Mutating a minibinder against a YtkA-like domain

A lysine near the end of a target strand, met by a cluster of acidic binder side chains, was the most distinctive residue of this site. The target was a YtkA-like domain-containing protein from an Acidobacteriaceae bacterium, and the binder was a 73-residue miniprotein. All structures and changes in binding described here were computed, and none was measured.

Target sequence: MKALALLLCAAGILIFQEREGNFVIRFEPKAVLQANAPIPFQITVQDALQKPLIQATVSLQIETADHKDVRVYKAPAIGDGTYMAKPVFPVSGEWNVYVEVHRGGAMTGRTMQFNIPESAAP

Starting binder sequence: MDGAELIESRLVRIGGRDYILELYLIQDQDGEDWVYIRLYPADAPEPSDDSIVYSRAVYLEDADRVVRELLAQ

The two are predicted to dock like this:
Amino acid sequence: MKALALLLCAAGILIFQEREGNFVIRFEPKAVLQANAPIPFQITVQDALQKPLIQATVSLQIETADHKDVRVYKAPAIGDGTYMAKPVFPVSGEWNVYVEVHRGGAMTGRTMQFNIPESAAP
Amino acid sequence: MDGAELIESRLVRIGGRDYILELYLIQDQDGEDWVYIRLYPADAPEPSDDSIVYSRAVYLEDADRVVRELLAQ
Repeated sequence: MKALALLLCAAGILIFQEREGNFVIRFEPKAVLQANAPIPFQITVQDALQKPLIQATVSLQIETADHKDVRVYKAPAIGDGTYMAKPVFPVSGEWNVYVEVHRGGAMTGRTMQFNIPESAAP
Repeated sequence: MDGAELIESRLVRIGGRDYILELYLIQDQDGEDWVYIRLYPADAPEPSDDSIVYSRAVYLEDADRVVRELLAQ
């Protein structure tokens, strides 16, 4: 235990904390917002030098404004610093959409709000 | 919390103030497990937009680390 603790203090404790990545995150829906359908969100990520951030781990979280429903999605890469998630909003209303980007022990997150209109019944 | 299983709720102390830490098990679109972590002051009767100081889902394997980072503030 002491040898492991010394190793962690000397080399490994840095691994327990992610640092701010200062990534630039932009995201928008690419389809009409509606409940109970997959809505593609295109996520574009750049580093602080405005270069596309490739090979990042990207996730998208949706949460109702009253904090009673939360869903999480992976956003796989679709090329050149662009990622795509397809959340399903189970109910209409106001939702917080949070995108989080991780790369190389650094992370950045960004939240935007979206209103999901009541879907027209057939 | 609809569709989420509460797996832990406990009182924690951060910077001289008491909080409620809640962990919920949720799954992504591929069925992989995540932990939704929620933190709000213990003197609030329930979580709200004005009281919640953390509300993020993390991978299951990262949950203990993220909780430790929150508690170290």

In the starting model, binder Asp28, Asp30 and Glu32 formed salt bridges with that lysine, target Lys74. Binder Ile26, Trp34, Tyr36 and Ala57 covered a hydrophobic patch around target Val70 and Val72, while binder loops met target His67 and Lys68. Each step mutated the baseline, meaning the best binder so far, and was compared with it.

Step 1. On a first look, p.Met1Leu seemed to hurt predicted binding. Met1, at the binder's N-terminus, had rested against target Lys68 and Val70, and leucine kept those contacts while adding Asp69. Farther away, binder Arg56 gained a salt bridge to target Glu100, but binder Ser55 lost its backbone hydrogen bond to target Gln61. The branched side chain may have seated the binder slightly differently. The starting design remained the baseline.

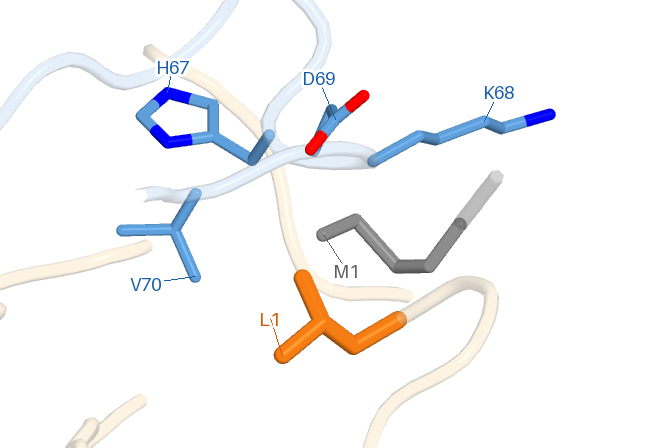
Close-up of p.Met1Leu with target His67, Lys68, Asp69 and Val70, showing the old side chain in gray, the new one in orange and target residues in blue. Only one of the repeated predictions is pictured each time, with dashes for its possible hydrogen bonds; the discussion ignores those that don't recur across predictions.

Step 2. When p.Ser48Tyr + p.Arg56Trp + p.Arg65Asn was introduced, predicted binding declined sharply. No reliable complex emerged, so the new contacts were unknown. Arg56, on the binder's fourth strand, had lain against target Tyr98 and hydrogen-bonded to it, whereas loop residue Ser48 and helix residue Arg65 only grazed target His67 and Glu18, respectively. Losing Arg56 was a plausible cause, though not an isolated one.

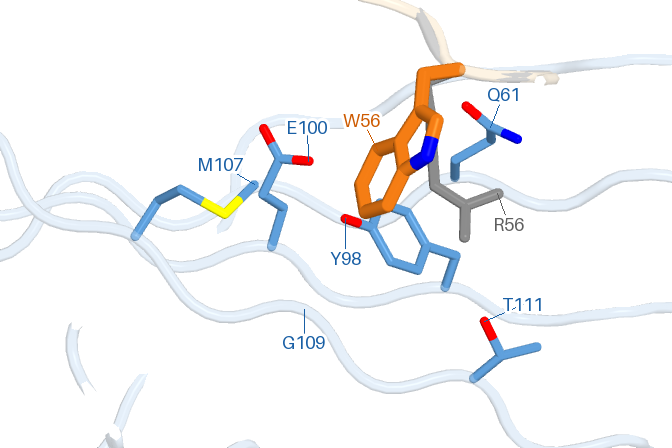
p.Arg56Trp, laid onto the earlier design's pose, with target Gln61, Tyr98 and Glu100.

Step 3. The computed effect of p.Gln29Met + p.Arg56Met + p.Tyr59Phe was strongly unfavorable, and the binder could not be placed with confidence. Its loop residue Gln29 had touched target Tyr73 and hydrogen-bonded to the Lys74 backbone, while Tyr59 lay against Lys74. Methionine could not be expected to replace the hydrogen bonds of Gln29 or Arg56, so the set may have stripped away too much polar chemistry.

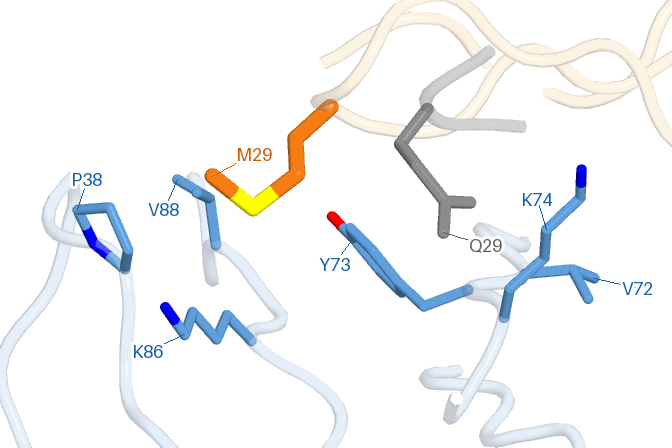
p.Gln29Met with target Val72, Tyr73 and Lys74.

Step 4. The p.Glu32Tyr + p.Ile52Glu + p.Arg56Tyr combination greatly reduced predicted affinity and left the binding mode unresolved. It removed the binder's third-strand carboxylate that paired with target Lys74, put a charge where loop residue Ile52 had leaned on target His67, and replaced the arginine beside target Tyr98. Any of these could have been responsible.

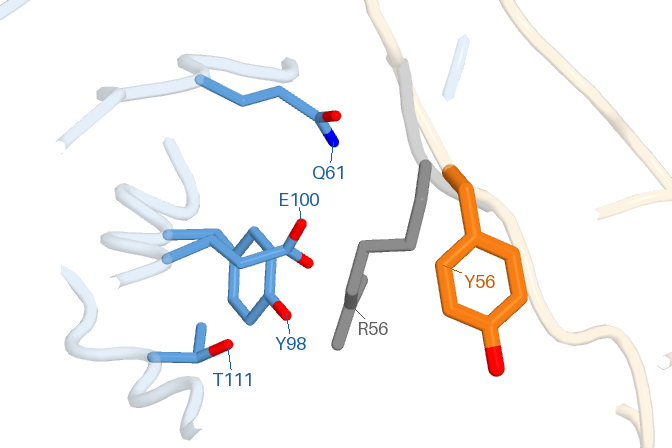
p.Arg56Tyr, laid onto the earlier design's pose, with target Gln61, Tyr98, Glu100 and Thr111.

Step 5. The p.Met1Val mutation appeared to weaken modelled binding. The shorter valine still reached target Val70 but no longer Lys68. Binder Ser55 again lost its bond to target Gln61, and binder Arg56 stopped lying against target Tyr98. New links from Arg56 to target Glu100 and from the binder's Asp49 backbone to target His67 did not compensate. Together with step 1, this suggested that a long, unbranched side chain suited the position.

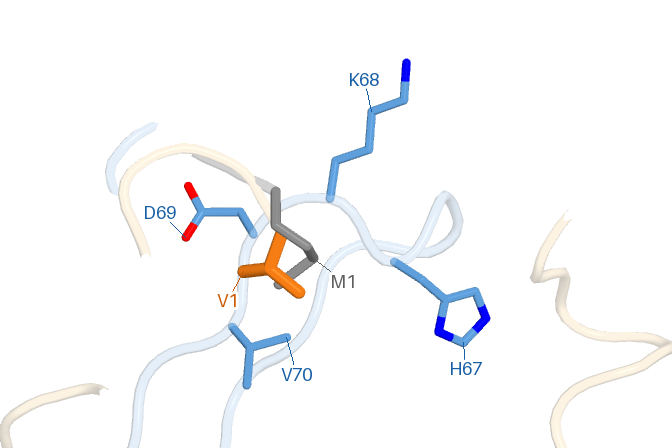
p.Met1Val with target Lys68, Asp69 and Val70.

Step 6. With p.Met1Tyr + p.Arg56Phe + p.Arg68Lys in place, predicted binding fell steeply, and no trustworthy arrangement was found. Arg68, in the binder's helix, had no lasting target contact, which made the two new rings likelier causes. One replaced the flexible methionine on target Lys68 and Val70, and the other could not hydrogen-bond to target Tyr98.

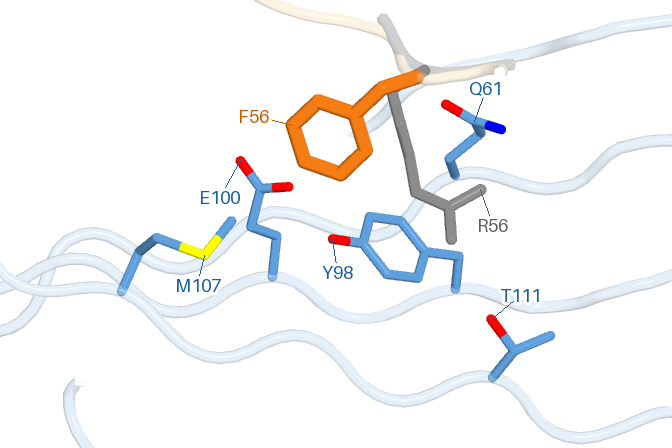
p.Arg56Phe, laid onto the earlier design's pose, with target Gln61, Tyr98 and Glu100.

Step 7. For p.Arg65Ala, the computed effect on binding was essentially nil. This helix arginine had only brushed target Glu18, and alanine made no persistent contact, while binder Gln29 gained a contact with target Lys74. A large charged side chain evidently could contribute little from the rim of an interface. The baseline was still the starting design.

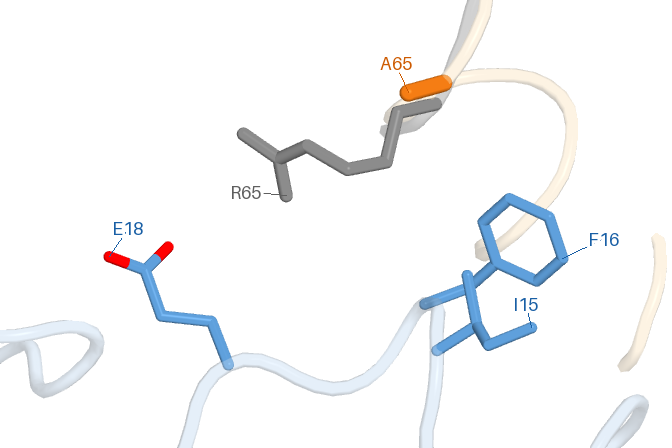
p.Arg65Ala with target Ile15, Phe16 and Glu18.

Step 8. The p.Arg10Glu + p.Ala57Phe + p.Tyr59Pro set cut predicted affinity severely, leaving no credible complex. Binder Arg10, on the first strand, had made no regular target contact. On the fourth strand, Ala57 had sat against target Val72 with its backbone bonded to target Gln61, and Tyr59 had flanked target Lys74. Phenylalanine may have been too bulky, and proline, lacking an amide hydrogen, may have disrupted the strand.

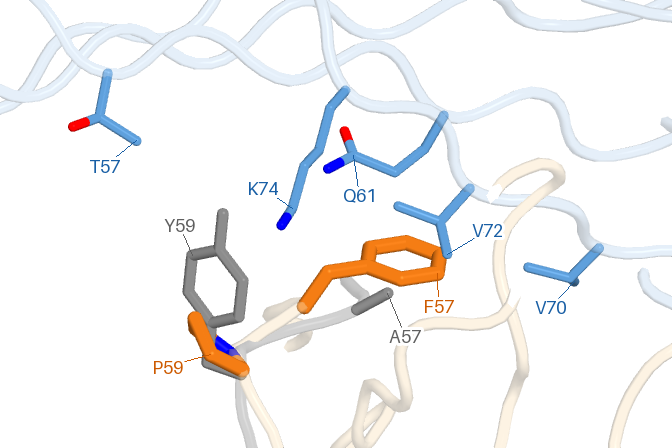
p.Ala57Phe and p.Tyr59Pro with target Gln61, Val70, Val72 and Lys74.

Step 9. In the model, p.Asp2Asn seemed to help binding. This N-terminal residue kept its main-chain hydrogen bond to the target Lys68 backbone, and binder Gln29 gained a contact with target Lys74. That gain had also appeared in the neutral step 7, so it explained little. Exchanging a carboxylate for a similarly sized amide may instead have eased repulsion from nearby target Asp69. This variant became the baseline.

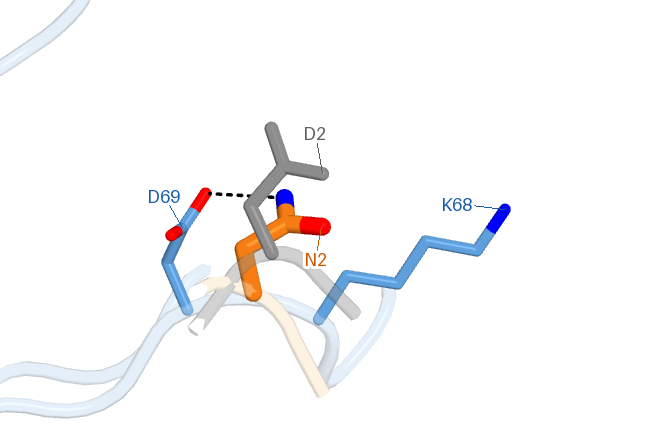
p.Asp2Asn with target Lys68 and Asp69.

Step 10. When p.Gly3Asn was added, predicted binding dropped a long way. Glycine in the binder's N-terminal loop had no stable target contact, whereas asparagine reached target Arg71. Binder Asp49 gained contact with target His67, and binder Arg56 paired with target Glu100, but Arg56's packing against target Tyr98 and the bond from binder Ser55 to target Gln61 were lost. These distant changes suggested a shifted fit, without explaining the size of the drop.

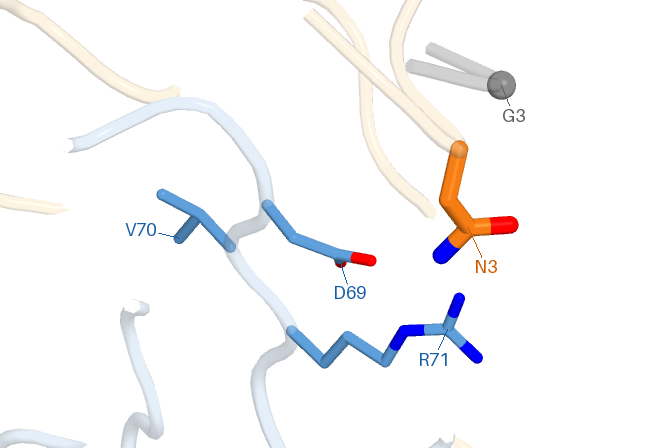
p.Gly3Asn with target Asp69, Val70 and Arg71.

Step 11. The predicted effect of p.Met1Glu + p.Asp49Tyr + p.Ala57Phe was highly unfavorable, with no dependable docking. Glutamate put a charge where Met1 had covered target Val70, tyrosine replaced a loop aspartate that hydrogen-bonded to target His67, and phenylalanine again added bulk beside target Val72. Their separate effects could not be told apart.

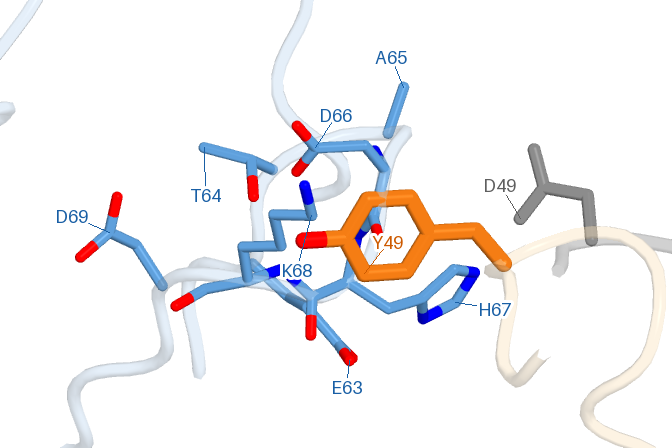
p.Asp49Tyr, laid onto the earlier design's pose, with target Ala65, Asp66 and His67.

Step 12. The p.Asp28Phe substitution drastically reduced predicted affinity, and the model no longer settled on a convincing complex. Asp28, on the binder's second strand, had touched target Val72 and formed a salt bridge with Lys74. A ring might have seemed a good partner for valine, but this lone mutation implied that the position needed its charge, its small size, or both.

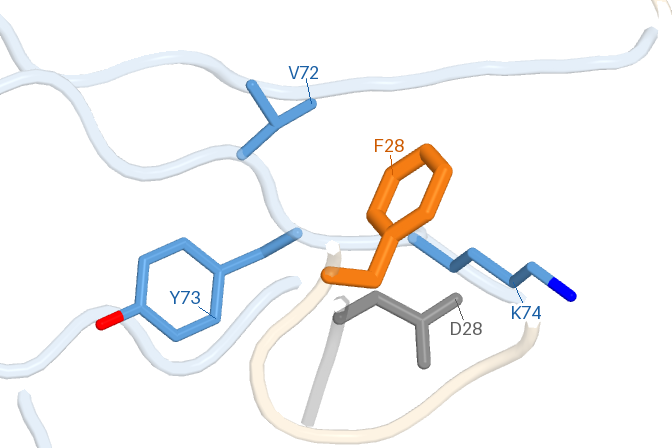
p.Asp28Phe with target Val72, Tyr73 and Lys74.

Step 13. Taken together, p.Ile26Leu + p.Glu32Asp + p.Ile52Thr appeared to strengthen predicted binding. On the binder's second strand, Ile26 had touched only target Val72, while leucine also reached Val70 and Arg71. The shorter Asp32 kept the salt bridge to target Lys74 and now nestled against it, as did binder Asp28. Thr52 preserved the contact with target His67 and added a hydrogen bond. Binder Asp49 also met target Ala65, backbone to backbone. Modest reshaping seemed to have tightened the fit, though no single mutation could be credited. All three entered the baseline.

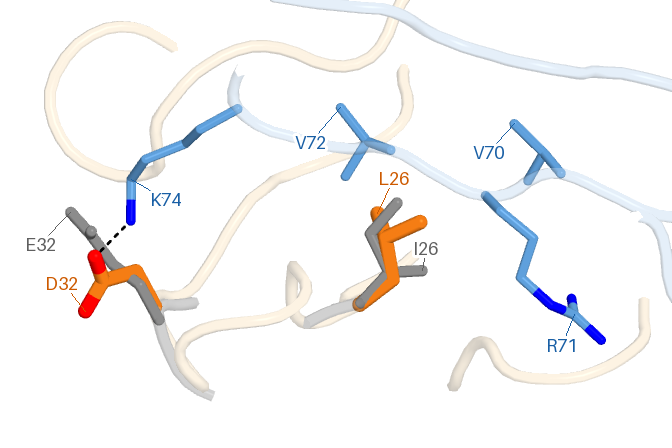
p.Ile26Leu and p.Glu32Asp with target Val70, Arg71, Val72 and Lys74.

Step 14. After p.Ser9Arg + p.Tyr40Gln + p.Thr52Val, predicted binding held roughly steady. Binder strand positions 9 and 40 had no sustained target contact before or after. Valine, shaped like threonine but without the hydroxyl, still leaned on target His67 and lost the hydrogen bond. Binder Pro47 and the Ser48 backbone picked up contacts with His67, perhaps compensating, while binder Gln29 lost its packing against target Lys74. The baseline was unchanged.

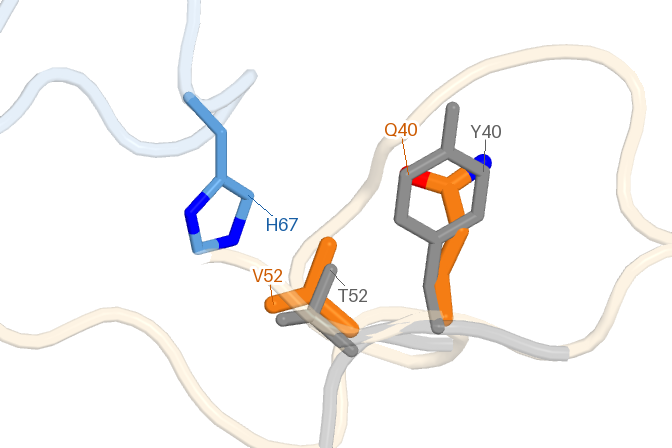
p.Thr52Val and p.Tyr40Gln with target His67.

Step 15. The computed effect of p.Gly3Asn + p.Asp49Ala + p.Thr52Val was about neutral. Asp49 had been hydrogen-bonded to target Ala65, His67 and Asn96, whereas alanine merely skimmed the loop from Ala65 to His67. Val52 again lacked the bond to His67, and Asn3 lay against target Arg71. Binder Leu26 lost contact with Arg71, and binder Asp28 and Gln29 loosened their hold on target Lys74. The contacts did not explain why these losses were tolerated, or why Asn3 was accepted here after step 10. The baseline stood.

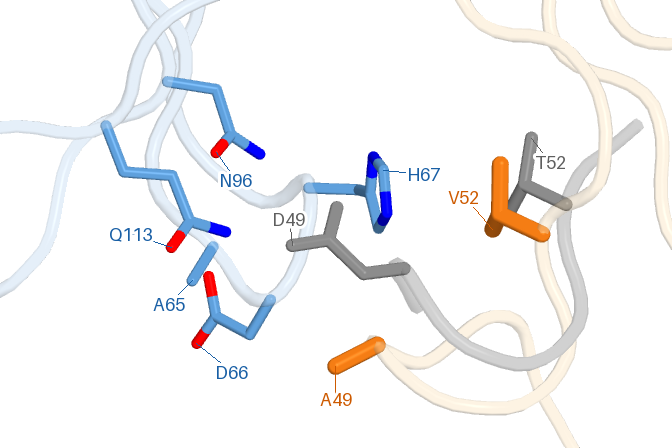
p.Asp49Ala and p.Thr52Val with target Ala65, Asp66, His67 and Asn96.

Step 16. The p.Asn2Arg + p.Trp34Tyr + p.Arg38Tyr combination lowered predicted affinity substantially and gave no believable bound structure. Asn2 had met target Lys68 and Asp69. On the binder's third strand, Trp34 had covered target Ser59 and Val72, and Arg38 had hydrogen-bonded to the target His67 backbone. A positive charge beside Lys68, a smaller ring or the loss of arginine's reach could each have contributed.

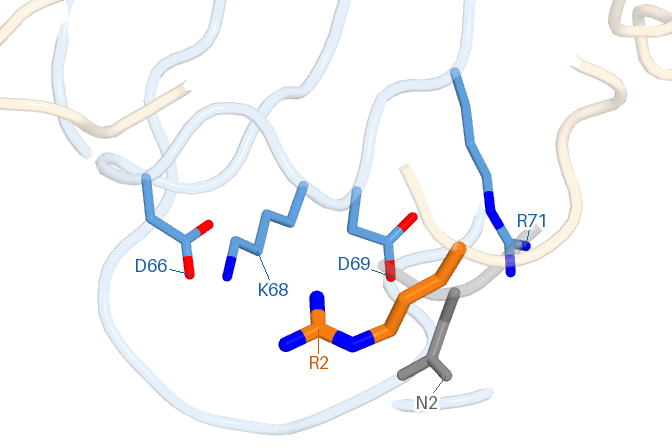
p.Asn2Arg with target Asp66, Lys68, Asp69 and Arg71.

Step 17. Tried on the current baseline, p.Met1Leu seemed to hurt predicted binding. Leucine touched target Lys68, Asp69 and Val70, just as methionine had. Elsewhere, binder Leu26 lost contact with Val70, binder Gln29 lost its packing against target Lys74, and binder Asp49 lost its backbone bond to target Ala65. The losses differed from those in step 1, but again suggested that branching here disturbed the wider fit.

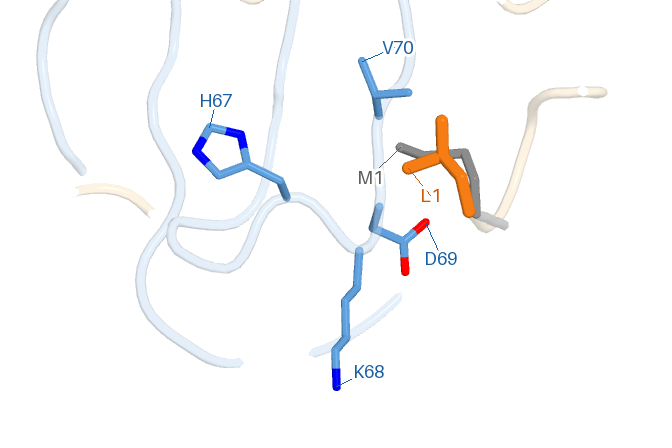
p.Met1Leu on the later baseline, with target Lys68, Asp69 and Val70.

The best design was therefore that of step 13, carrying p.Asp2Asn + p.Ile26Leu + p.Glu32Asp + p.Ile52Thr. It was predicted to bind far better than the starting design, through a confidently modelled interface.

Final binder sequence: MNGAELIESRLVRIGGRDYILELYLLQDQDGDDWVYIRLYPADAPEPSDDSTVYSRAVYLEDADRVVRELLAQ

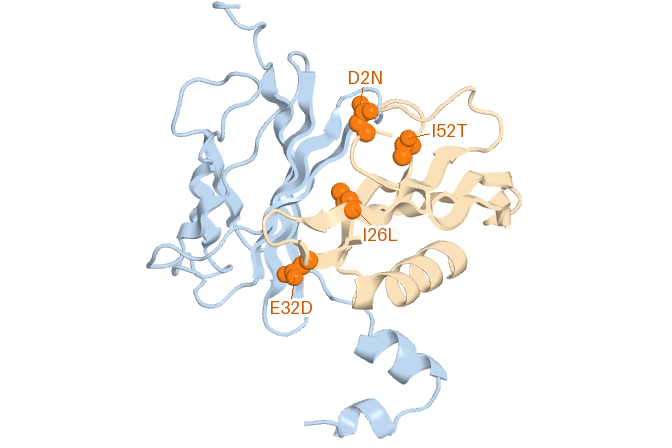
The whole final complex, with the target in pale blue, the binder in pale orange and the side chains that differ from the start as orange spheres.

For this target, the predictions favored compact acidic side chains around its Lys74, at binder positions 28, 30 and 32, supported by binder Gln29 and Tyr59. Over target Val70 and Val72, they favored a hydrophobic cover of binder Leu26, Trp34, Tyr36 and a small Ala57, although none of these was tested alone. At the binder's N-terminus, methionine outperformed leucine and valine, and neutral asparagine outperformed aspartate beside target Asp69.

The favored design also retained binder Ser55 and Tyr36 bonded to target Glu63, the backbones of binder Ser55 and Ala57 bonded to target Gln61, and binder Arg38 at the target His67 backbone. Around His67, binder positions 49 and 52 tolerated small nonpolar residues as well as polar ones, and binder positions 9, 40 and 65 appeared permissive.

The predictions argued most directly against phenylalanine at binder position 28 and branching at position 1, while asparagine at position 3 was risky and depended on context. Every variant that replaced Arg56 beside target Tyr98, or put phenylalanine at position 57, also fared very badly, but always alongside other mutations. Overall, the predictions favored small adjustments that preserved the existing chemistry over bulky new rings at the interface.